A lone glutamine, set among charged and hydrophobic neighbours, marked the helical site where a nanobody was modelled against a DUF3077 domain-containing protein from Pseudomonas. Every structure and binding effect described here was computed, and none was measured.

Target sequence: MHAKHLAISGDRTGAIAQWELILRDEAALLENPGRHHKTLLIQAHTLHRLHLITRDDLSDLLEQADGALAYAVEALIDCHSGDQAG

Starting nanobody: DVQLVESGGGLVQPGGSLRLSCVASGFIFGIANMGWVRQAPGKGLEWVSDIRLSGTANYADSVKGRFAISRDNAKNTLYLQMNRLKPEDTAVYYCARHSVGGKRYSPEGYEIAGQGTQVTVSS

Folding the sequences together gives this model.
């Protein structure tokens, strides 16, 4: 039995849990919000193409990915404003 | 670790109003879909309302038109304005974070981490 196969192709709950770990990785998100967002989108669509999640699930994941991008942009703007670097 | 601290409950007459608050920590509040679930005496959990990260709100039929959910992401705080309260609204109210991919409109899709706040509607 392949442990990696079970984790990747196990079930909907496991697949979404792995995706959520990426979503919640704040350090990676803030380091490069655009790249992180693209990763979230690509992986969400992959889960749907593999039939691990439904179309409604995909819509929810994509909404959360967009929210993470918005959060990161706001956090980076607040950091620069607080520093008053300009 | 997720922490959710509910407050604002109390004893109120039928027709009255209460505003519940929930302060969150241990996660990125602004990207979470949040909600309220309640537990009436001797009953199981019931989903009441949610608010998506976008600000879009949904309500159980039993509270629609009377309750208003809102959020303040800057304060990591979720709110529930409860108007025209009825004895049937008597319950412990829990702040909850939606589990990604969890069932919508059902308490099973939500994570509860607080003690809740008691709302009692009685003459």
């Amino acid at each position: 039995m392949h442990a990696k196969h079970l984790a990747i192709s196990g079930d909907r709950t496991g697949a979404i849990a792995q995706w959520e770990l990426i979503l919640r990785d704040e350090a990676a998100l803030l380091e490069n919000p655009g790249r992180h967002h693209k990763t979230l989108l690509i992986q969400a669509h992959t889960l749907h193409r593999l039939h691990l999640i439904t179309r409604d699930d995909l819509s929810d994941l994509l909404e959360q990915a967009d929210g993470a991008l918005a959060y990161a942009v706001e956090a980076l703007i607040d950091c620069h404003s607080g520093d008053q670097a300009g | 670790d997720v922490q959710l601290v509910e407050s604002g409950g109390g004893l109120v007459q039928p027709g009255g109003s209460l505003r519940l608050s929930c302060v969150a920590s241990g996660f990125i509040f602004g990207i979470a879909n949040m909600g309220w679930v309640r537990q009436a005496p001797g009953k199981g959990l019931e989903w009441v309302s949610d608010i998506r990260l976008s600000g879009t709100a949904n309500y159980a039929d039993s509270v629609k038109g009377r309750f208003a959910i809102s959020r303040d992401n800057a304060k990591n705080t979720l709110y529930l304005q409860m108007n025209r309260l009825k004895p049937e609204d008597t319950a412990v109210y829990y702040c909850a974070r939606h589990s990604v991919g969890g069932k919508r409109y059902s308490p099973e899709g939500y994570e509860i981490a607080g003690q809740g706040t008691q709302v009692t509607v009685s003459s």

Residues are numbered sequentially along each chain, without an antibody numbering scheme, which makes that glutamine Gln64. At the start, binder Ile28, Ile31, Leu53 and Val100 supplied hydrophobic contacts, while binder Arg52 faced an acidic patch. Each mutant carried one substitution in the binder and was compared with the parent, the best design up to that point.

## Valine 100 to aspartate

Changing valine 100 to aspartate was predicted to impair binding. Val100 had rested against target Ile16, Trp19, Glu20 and Leu61, whereas the mutant could not be placed reliably. A negative charge was probably unwelcome among hydrophobic side chains and beside a glutamate.

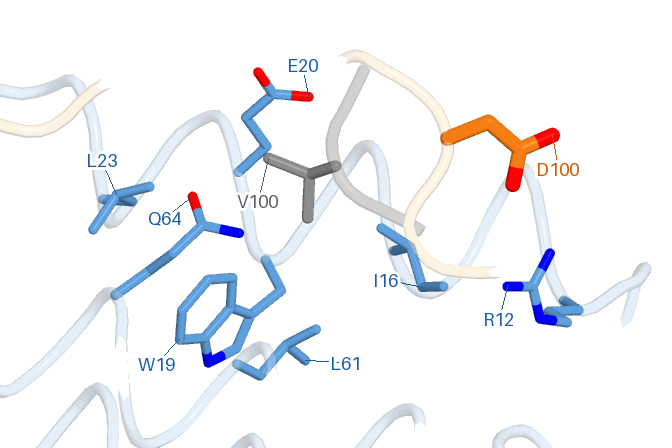
Valine 100 (gray) to aspartate (orange), with the mutant laid onto the parent's pose and target residues in blue, including Ile16, Trp19, Glu20 and Leu61. Here and below, any dashes link polar atoms that lie close in one sampled model; only those that persist from model to model count as bonds in the text.

## Glycine 101 to phenylalanine

The substitution of glycine 101 to phenylalanine was predicted to be neutral and was not kept. Glycine's backbone had hydrogen-bonded to target Arg12. The ring instead touched target Ile16, Ile53, Asp57 and Leu61, while binder Val100 lost its contact with Leu61, so gains and losses may have cancelled.

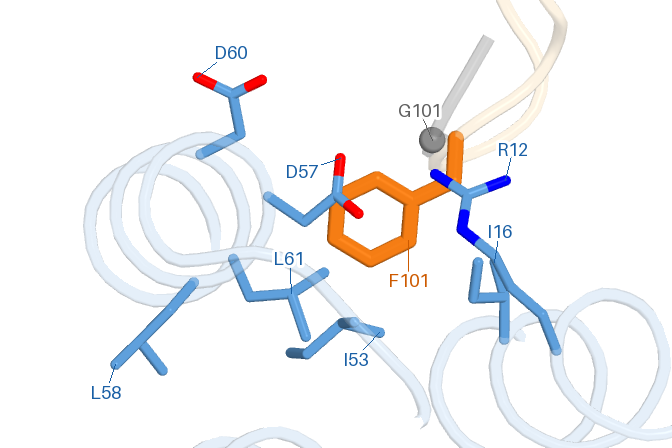
Glycine 101 to phenylalanine, with target Arg12, Ile16, Ile53, Asp57 and Leu61.

## Isoleucine 31 to histidine

The isoleucine 31 to histidine mutant scored below the parent. Ile31 had covered a largely nonpolar patch formed by target Leu23, Gly67, Ala68 and Tyr71. No dependable binding geometry emerged with histidine, whose flat, polar ring was likely a poor match for that surface.

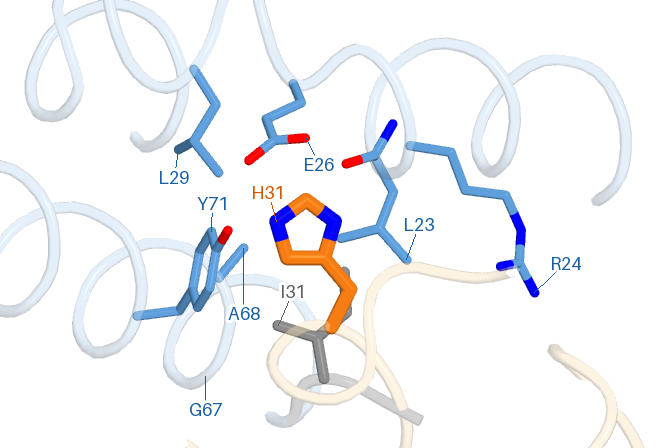
Isoleucine 31 to histidine, with target Leu23, Gly67, Ala68 and Tyr71.

## Leucine 53 to lysine

Predicted affinity decreased on changing leucine 53 to lysine. Leucine had lain against target Glu63 and Gln64. Lysine might seem a natural partner for the glutamate, but the mutant's position on the target was uncertain. Polar side chains have hydrocarbon stems too, and leucine may have fitted these better.

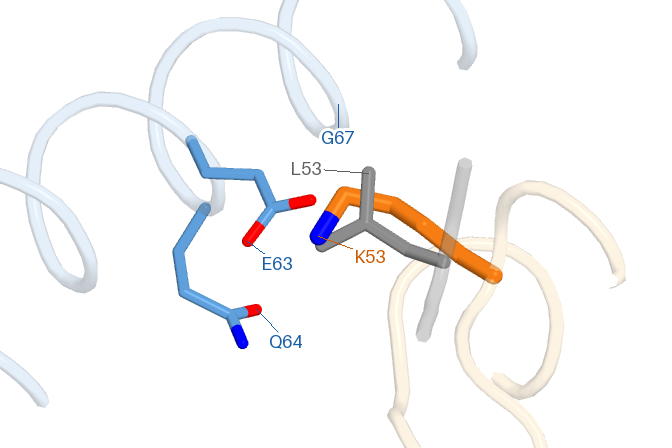
Leucine 53 to lysine, beside target Glu63, Gln64 and Gly67.

## Arginine 52 to glutamate

Reversing a charge with arginine 52 to glutamate was predicted to be deleterious. Arg52 had formed salt bridges with target Asp60 and Glu63, and the mutant yielded no trustworthy complex. Attraction to the acidic patch had presumably turned into repulsion.

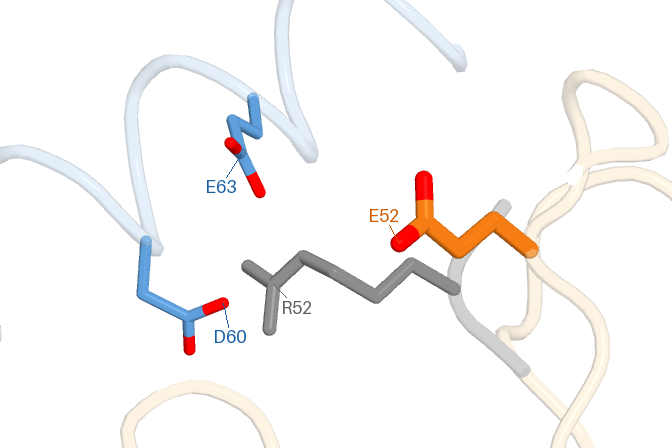
Arginine 52 to glutamate, with target Asp60 and Glu63.

## Valine 100 to asparagine

Changing valine 100 to asparagine was predicted to improve binding, and this mutant became the parent. Asparagine gave up valine's contacts with target Ile16 and Trp19, kept those with Glu20 and Leu61, and hydrogen-bonded to Gln64. The backbone of binder Ile31 also gained a bond to Gln64. Unlike the similarly sized aspartate, asparagine is uncharged and its side chain can donate hydrogen bonds, which plausibly suited this partly polar pocket.

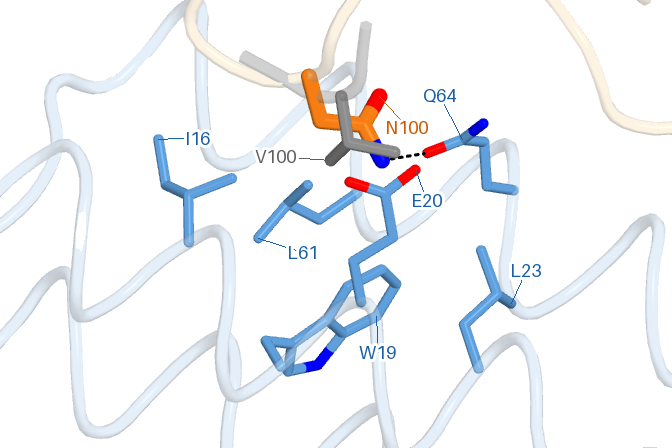
Valine 100 to asparagine, among target Ile16, Trp19, Glu20, Leu61 and Gln64.

## Glycine 101 to alanine

Predicted affinity increased greatly with glycine 101 to alanine, which was carried forward alongside Asn100. Where glycine had offered only a backbone bond to target Arg12, alanine nestled against Thr13, Ile16 and Ala17. Binder Leu53 and Arg97 gained contacts with target Gln64 and Arg24, respectively, and binder Ser99 gained a hydrogen bond to target Glu20, although binder Arg104 lost its salt bridge to target Asp60. The methyl group may have filled a small hollow and steadied the loop.

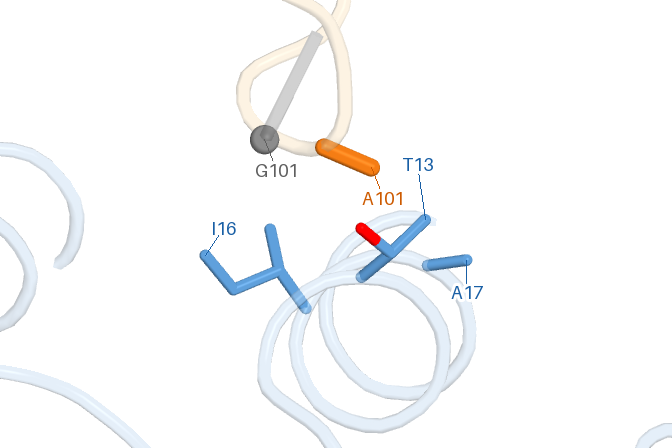
Glycine 101 to alanine, with the old binder laid onto the new pose beside target Thr13, Ile16 and Ala17.

## Asparagine 33 to leucine

The asparagine 33 to leucine mutant scored far below the new parent. Asn33 had only grazed target Gln64. Leucine pressed against it, and binder Ile31 lost its backbone bond to that glutamine. Binder Ser54 gained a hydrogen bond to target Glu63, and binder Asn100 gained packing against target Glu20, but crowding around Gln64 may have outweighed both.

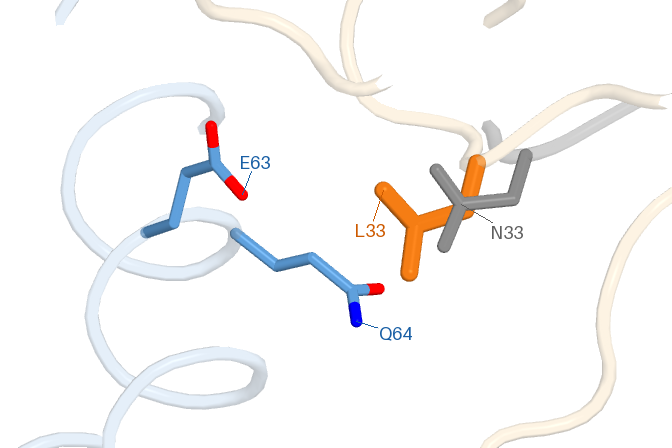
Asparagine 33 to leucine, near target Glu63 and Gln64.

## Serine 99 to arginine

Changing serine 99 to arginine was predicted to be strongly deleterious. Serine had hydrogen-bonded to target Glu20, which arginine scarcely reached despite its complementary charge. The backbone bond from binder Asn100 to target Arg12 also disappeared. The long side chain probably could not reproduce serine's close-range geometry.

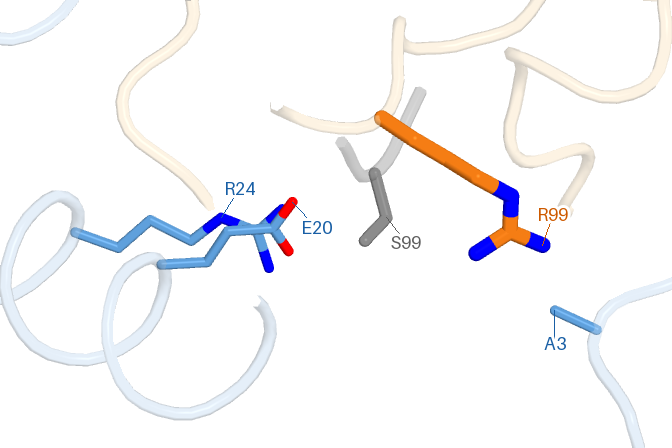
Serine 99 to arginine, with target Ala3, Glu20 and Arg24.

## Alanine 32 to glycine

Trimming alanine 32 to glycine sharply decreased predicted affinity. Alanine's marginal contact with target Gln64 faded, and binder Asn100 lost its backbone bond to target Arg12. These changes hardly explained so large an effect, though glycine may have made the loop too flexible.

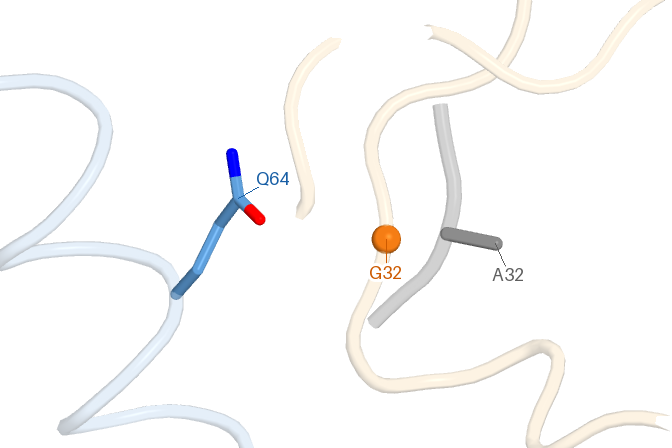
Alanine 32 to glycine, beside target Gln64.

## Alanine 101 to tyrosine

The alanine 101 to tyrosine mutant was inferior by the score. Tyrosine touched target Thr13, Ile16 and Ala17, just as alanine had. However, binder Ser99 lost its bond to target Glu20, and binder Asn100 lost its backbone bond to target Arg12 while gaining packing against Glu20. The bulky ring seemed to disturb its neighbours without finding new partners.

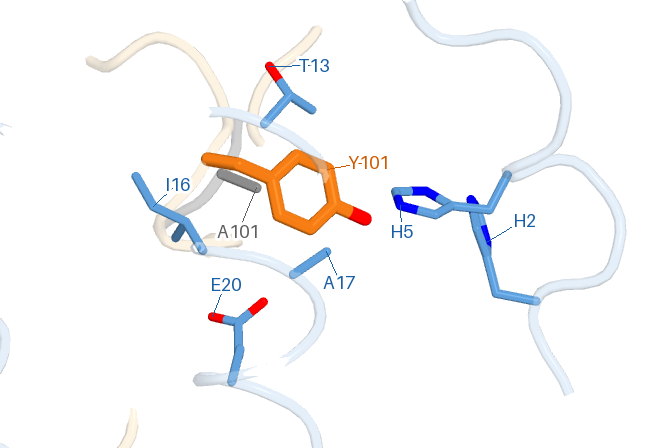
Alanine 101 to tyrosine, with target Thr13, Ile16, Ala17 and Glu20.

## Arginine 52 to histidine

Switching arginine 52 to histidine was predicted to impair binding. The salt bridges to target Asp60 and Glu63 dwindled to glancing contacts, and binder Asn100 lost its backbone bond to target Arg12. Histidine, shorter and mostly uncharged at neutral pH, likely lacked both the reach and the charge for this patch.

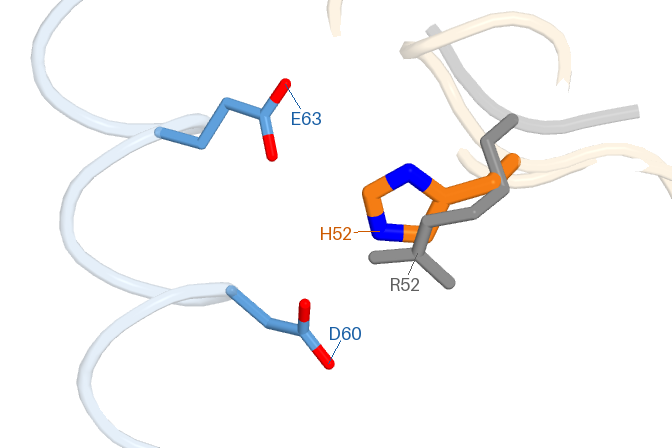
Arginine 52 to histidine, beside target Asp60 and Glu63.

## Isoleucine 31 to threonine

Predicted affinity decreased steeply with isoleucine 31 to threonine. Threonine kept the contacts with target Leu23 and Ala68 and the backbone bond to Gln64, but no longer reached Gly67. Binder Arg97 and Glu111 lost their interactions with target Arg24, as did binder Ser99 with target Glu20. Binder Asn100 gained packing against Glu20, and binder Arg104 regained its bridge to target Asp60. A smaller, more polar side chain may have shifted how the whole nanobody sat.

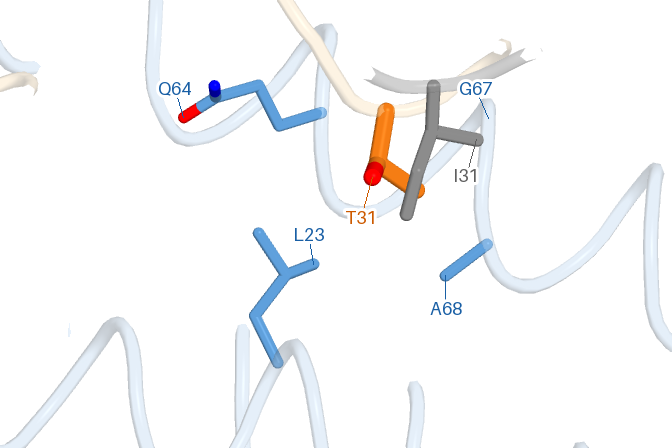
Isoleucine 31 to threonine, with target Leu23, Gln64, Gly67 and Ala68.

## Asparagine 100 to leucine

The asparagine 100 to leucine mutant scored below the parent. By this stage, asparagine's side chain hydrogen-bonded to both target Glu20 and Gln64. Leucine leaned on those residues and Trp19, but retained only a backbone bond to Glu20. Binder Leu53 and Ser99 also lost their respective links to Gln64 and Glu20. As with valine, hydrophobic contact appeared to be worth less here than the amide's hydrogen bonds.

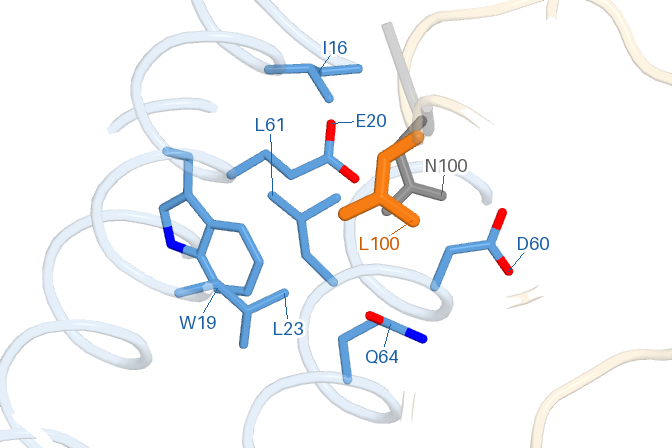
Asparagine 100 to leucine, among target Trp19, Glu20, Leu61 and Gln64.

## Isoleucine 31 to valine

Shortening isoleucine 31 to valine was predicted to impair binding severely. Like threonine, valine held on to target Leu23, Ala68 and Gln64 but missed Gly67. Binder Asn100 lost its backbone bond to target Arg12 and gained packing against Glu20. Since valine is also hydrophobic, the result suggested that isoleucine's extra length mattered.

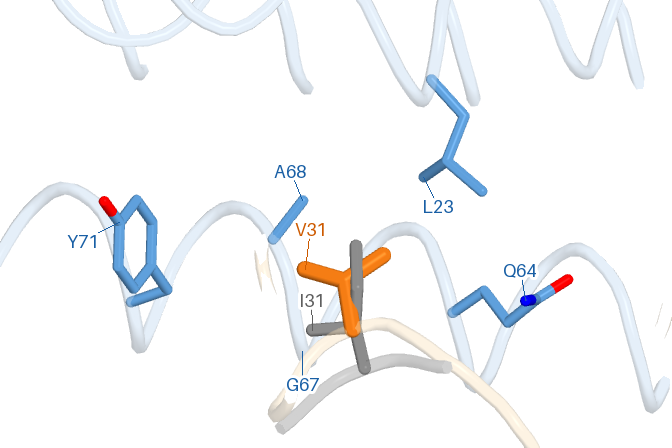
Isoleucine 31 to valine, with target Leu23, Gln64, Gly67, Ala68 and Tyr71.

## Arginine 52 to tyrosine

By the score, the arginine 52 to tyrosine mutant was far inferior. The salt bridges to target Asp60 and Glu63 vanished, tyrosine found no lasting partner, and binder Asn100 lost its backbone bond to target Arg12. Together with glutamate and histidine, this pointed to a need for a long, positively charged side chain.

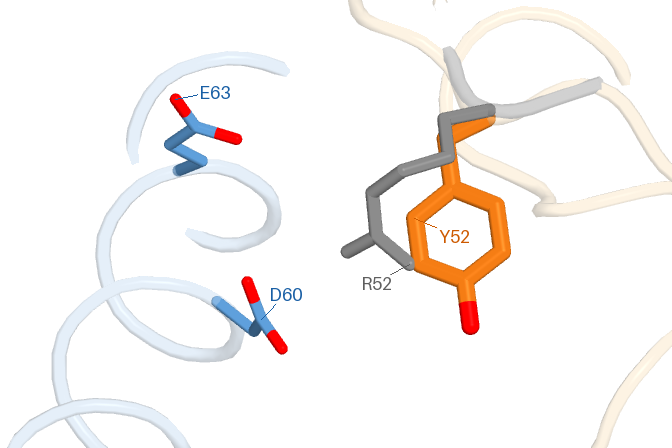
Arginine 52 to tyrosine, near target Asp60 and Glu63.

## Serine 54 to arginine

The serine 54 to arginine mutant scored about level with the parent, so serine stayed. Serine had only brushed target Glu63, whereas arginine lay along it and formed a salt bridge. Binder Asn100 gained packing against target Glu20 but lost its backbone bond to Arg12, which may have offset the new bridge.

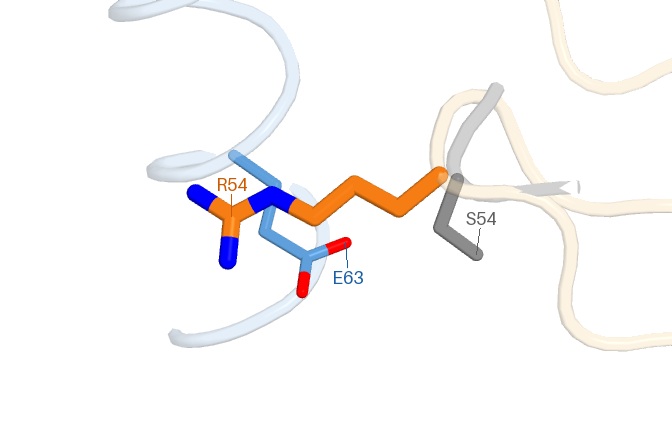
Serine 54 to arginine, beside target Glu63.

## Serine 99 to isoleucine

Changing serine 99 to isoleucine was predicted to be highly deleterious. The mutant's placement was too uncertain for its contacts to be read. Isoleucine lacks the hydroxyl that serine could offer target Glu20 and, like arginine, was probably too large for this position.

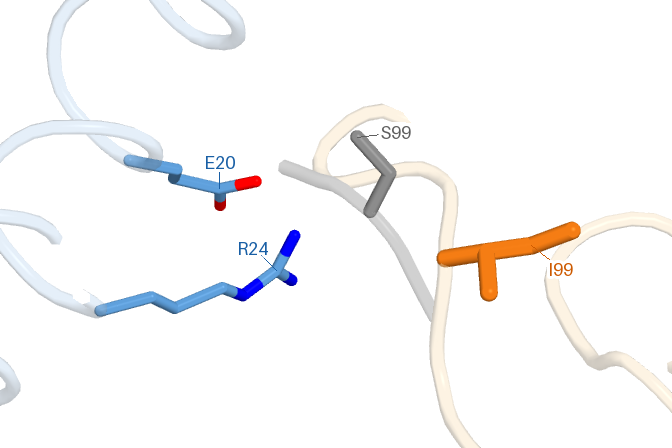
Serine 99 to isoleucine, with target Glu20 and Arg24.

## Histidine 98 to asparagine

The substitution of histidine 98 to asparagine was predicted to be beneficial and was kept. Histidine had made only faint contact with target Glu20 and Arg24, while Asn98 hydrogen-bonded to Arg24 through the backbone. The smaller side chain may have helped indirectly, by letting the loop settle against the target.

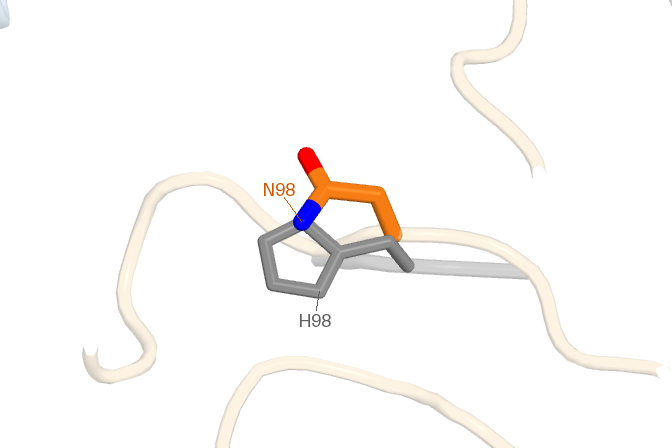
Histidine 98 to asparagine, with no target residue close enough to be drawn.

## What the predictions favored

The best design combined valine 100 to asparagine, glycine 101 to alanine and histidine 98 to asparagine. It scored far above the starting nanobody, and its interface was modelled with confidence.

Final nanobody: DVQLVESGGGLVQPGGSLRLSCVASGFIFGIANMGWVRQAPGKGLEWVSDIRLSGTANYADSVKGRFAISRDNAKNTLYLQMNRLKPEDTAVYYCARNSNAGKRYSPEGYEIAGQGTQVTVSS

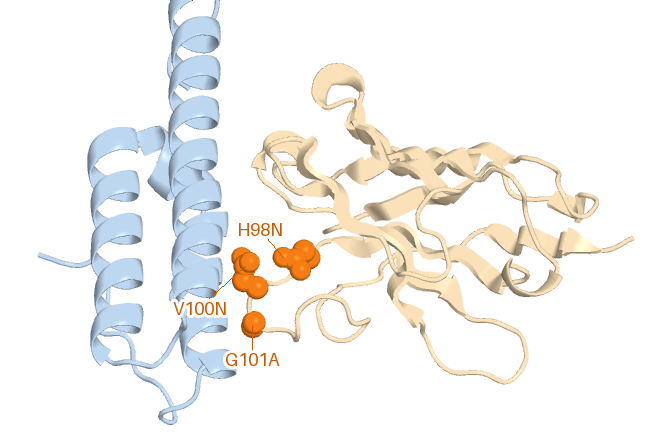
The whole final complex, with the target in pale blue, the binder in pale orange and the side chains that differ from the start as orange spheres.

The predictions favored compact side chains across binder positions 98 to 101: asparagine at 98, serine at 99 to bond with target Glu20, a neutral amide at 100 to link target Glu20 and Gln64, and alanine at 101 against target Thr13, Ile16 and Ala17. They also favored a full-length isoleucine at binder position 31, over target Leu23, Gly67 and Ala68, and arginine at 52, opposite target Asp60 and Glu63. Binder Ala32, Asn33 and Leu53 each outscored the one alternative tried. Binder Ile28 touched target Glu26 and Tyr71, and binder Arg104 and Glu111 bridged to target Asp60 and Arg24, respectively, but these positions went untested.

The changes to avoid, according to the predictions, were negative charge at binder positions 52 and 100, bulk at 99 and 101, shorter or polar side chains at 31, and glycine at 32. Adding positive charge near the target's glutamates brought no predicted benefit at 53, 54 or 99. This surface seemed to favor side chains sized to fit while preserving the hydrogen bonds around target Arg12, Glu20 and Gln64.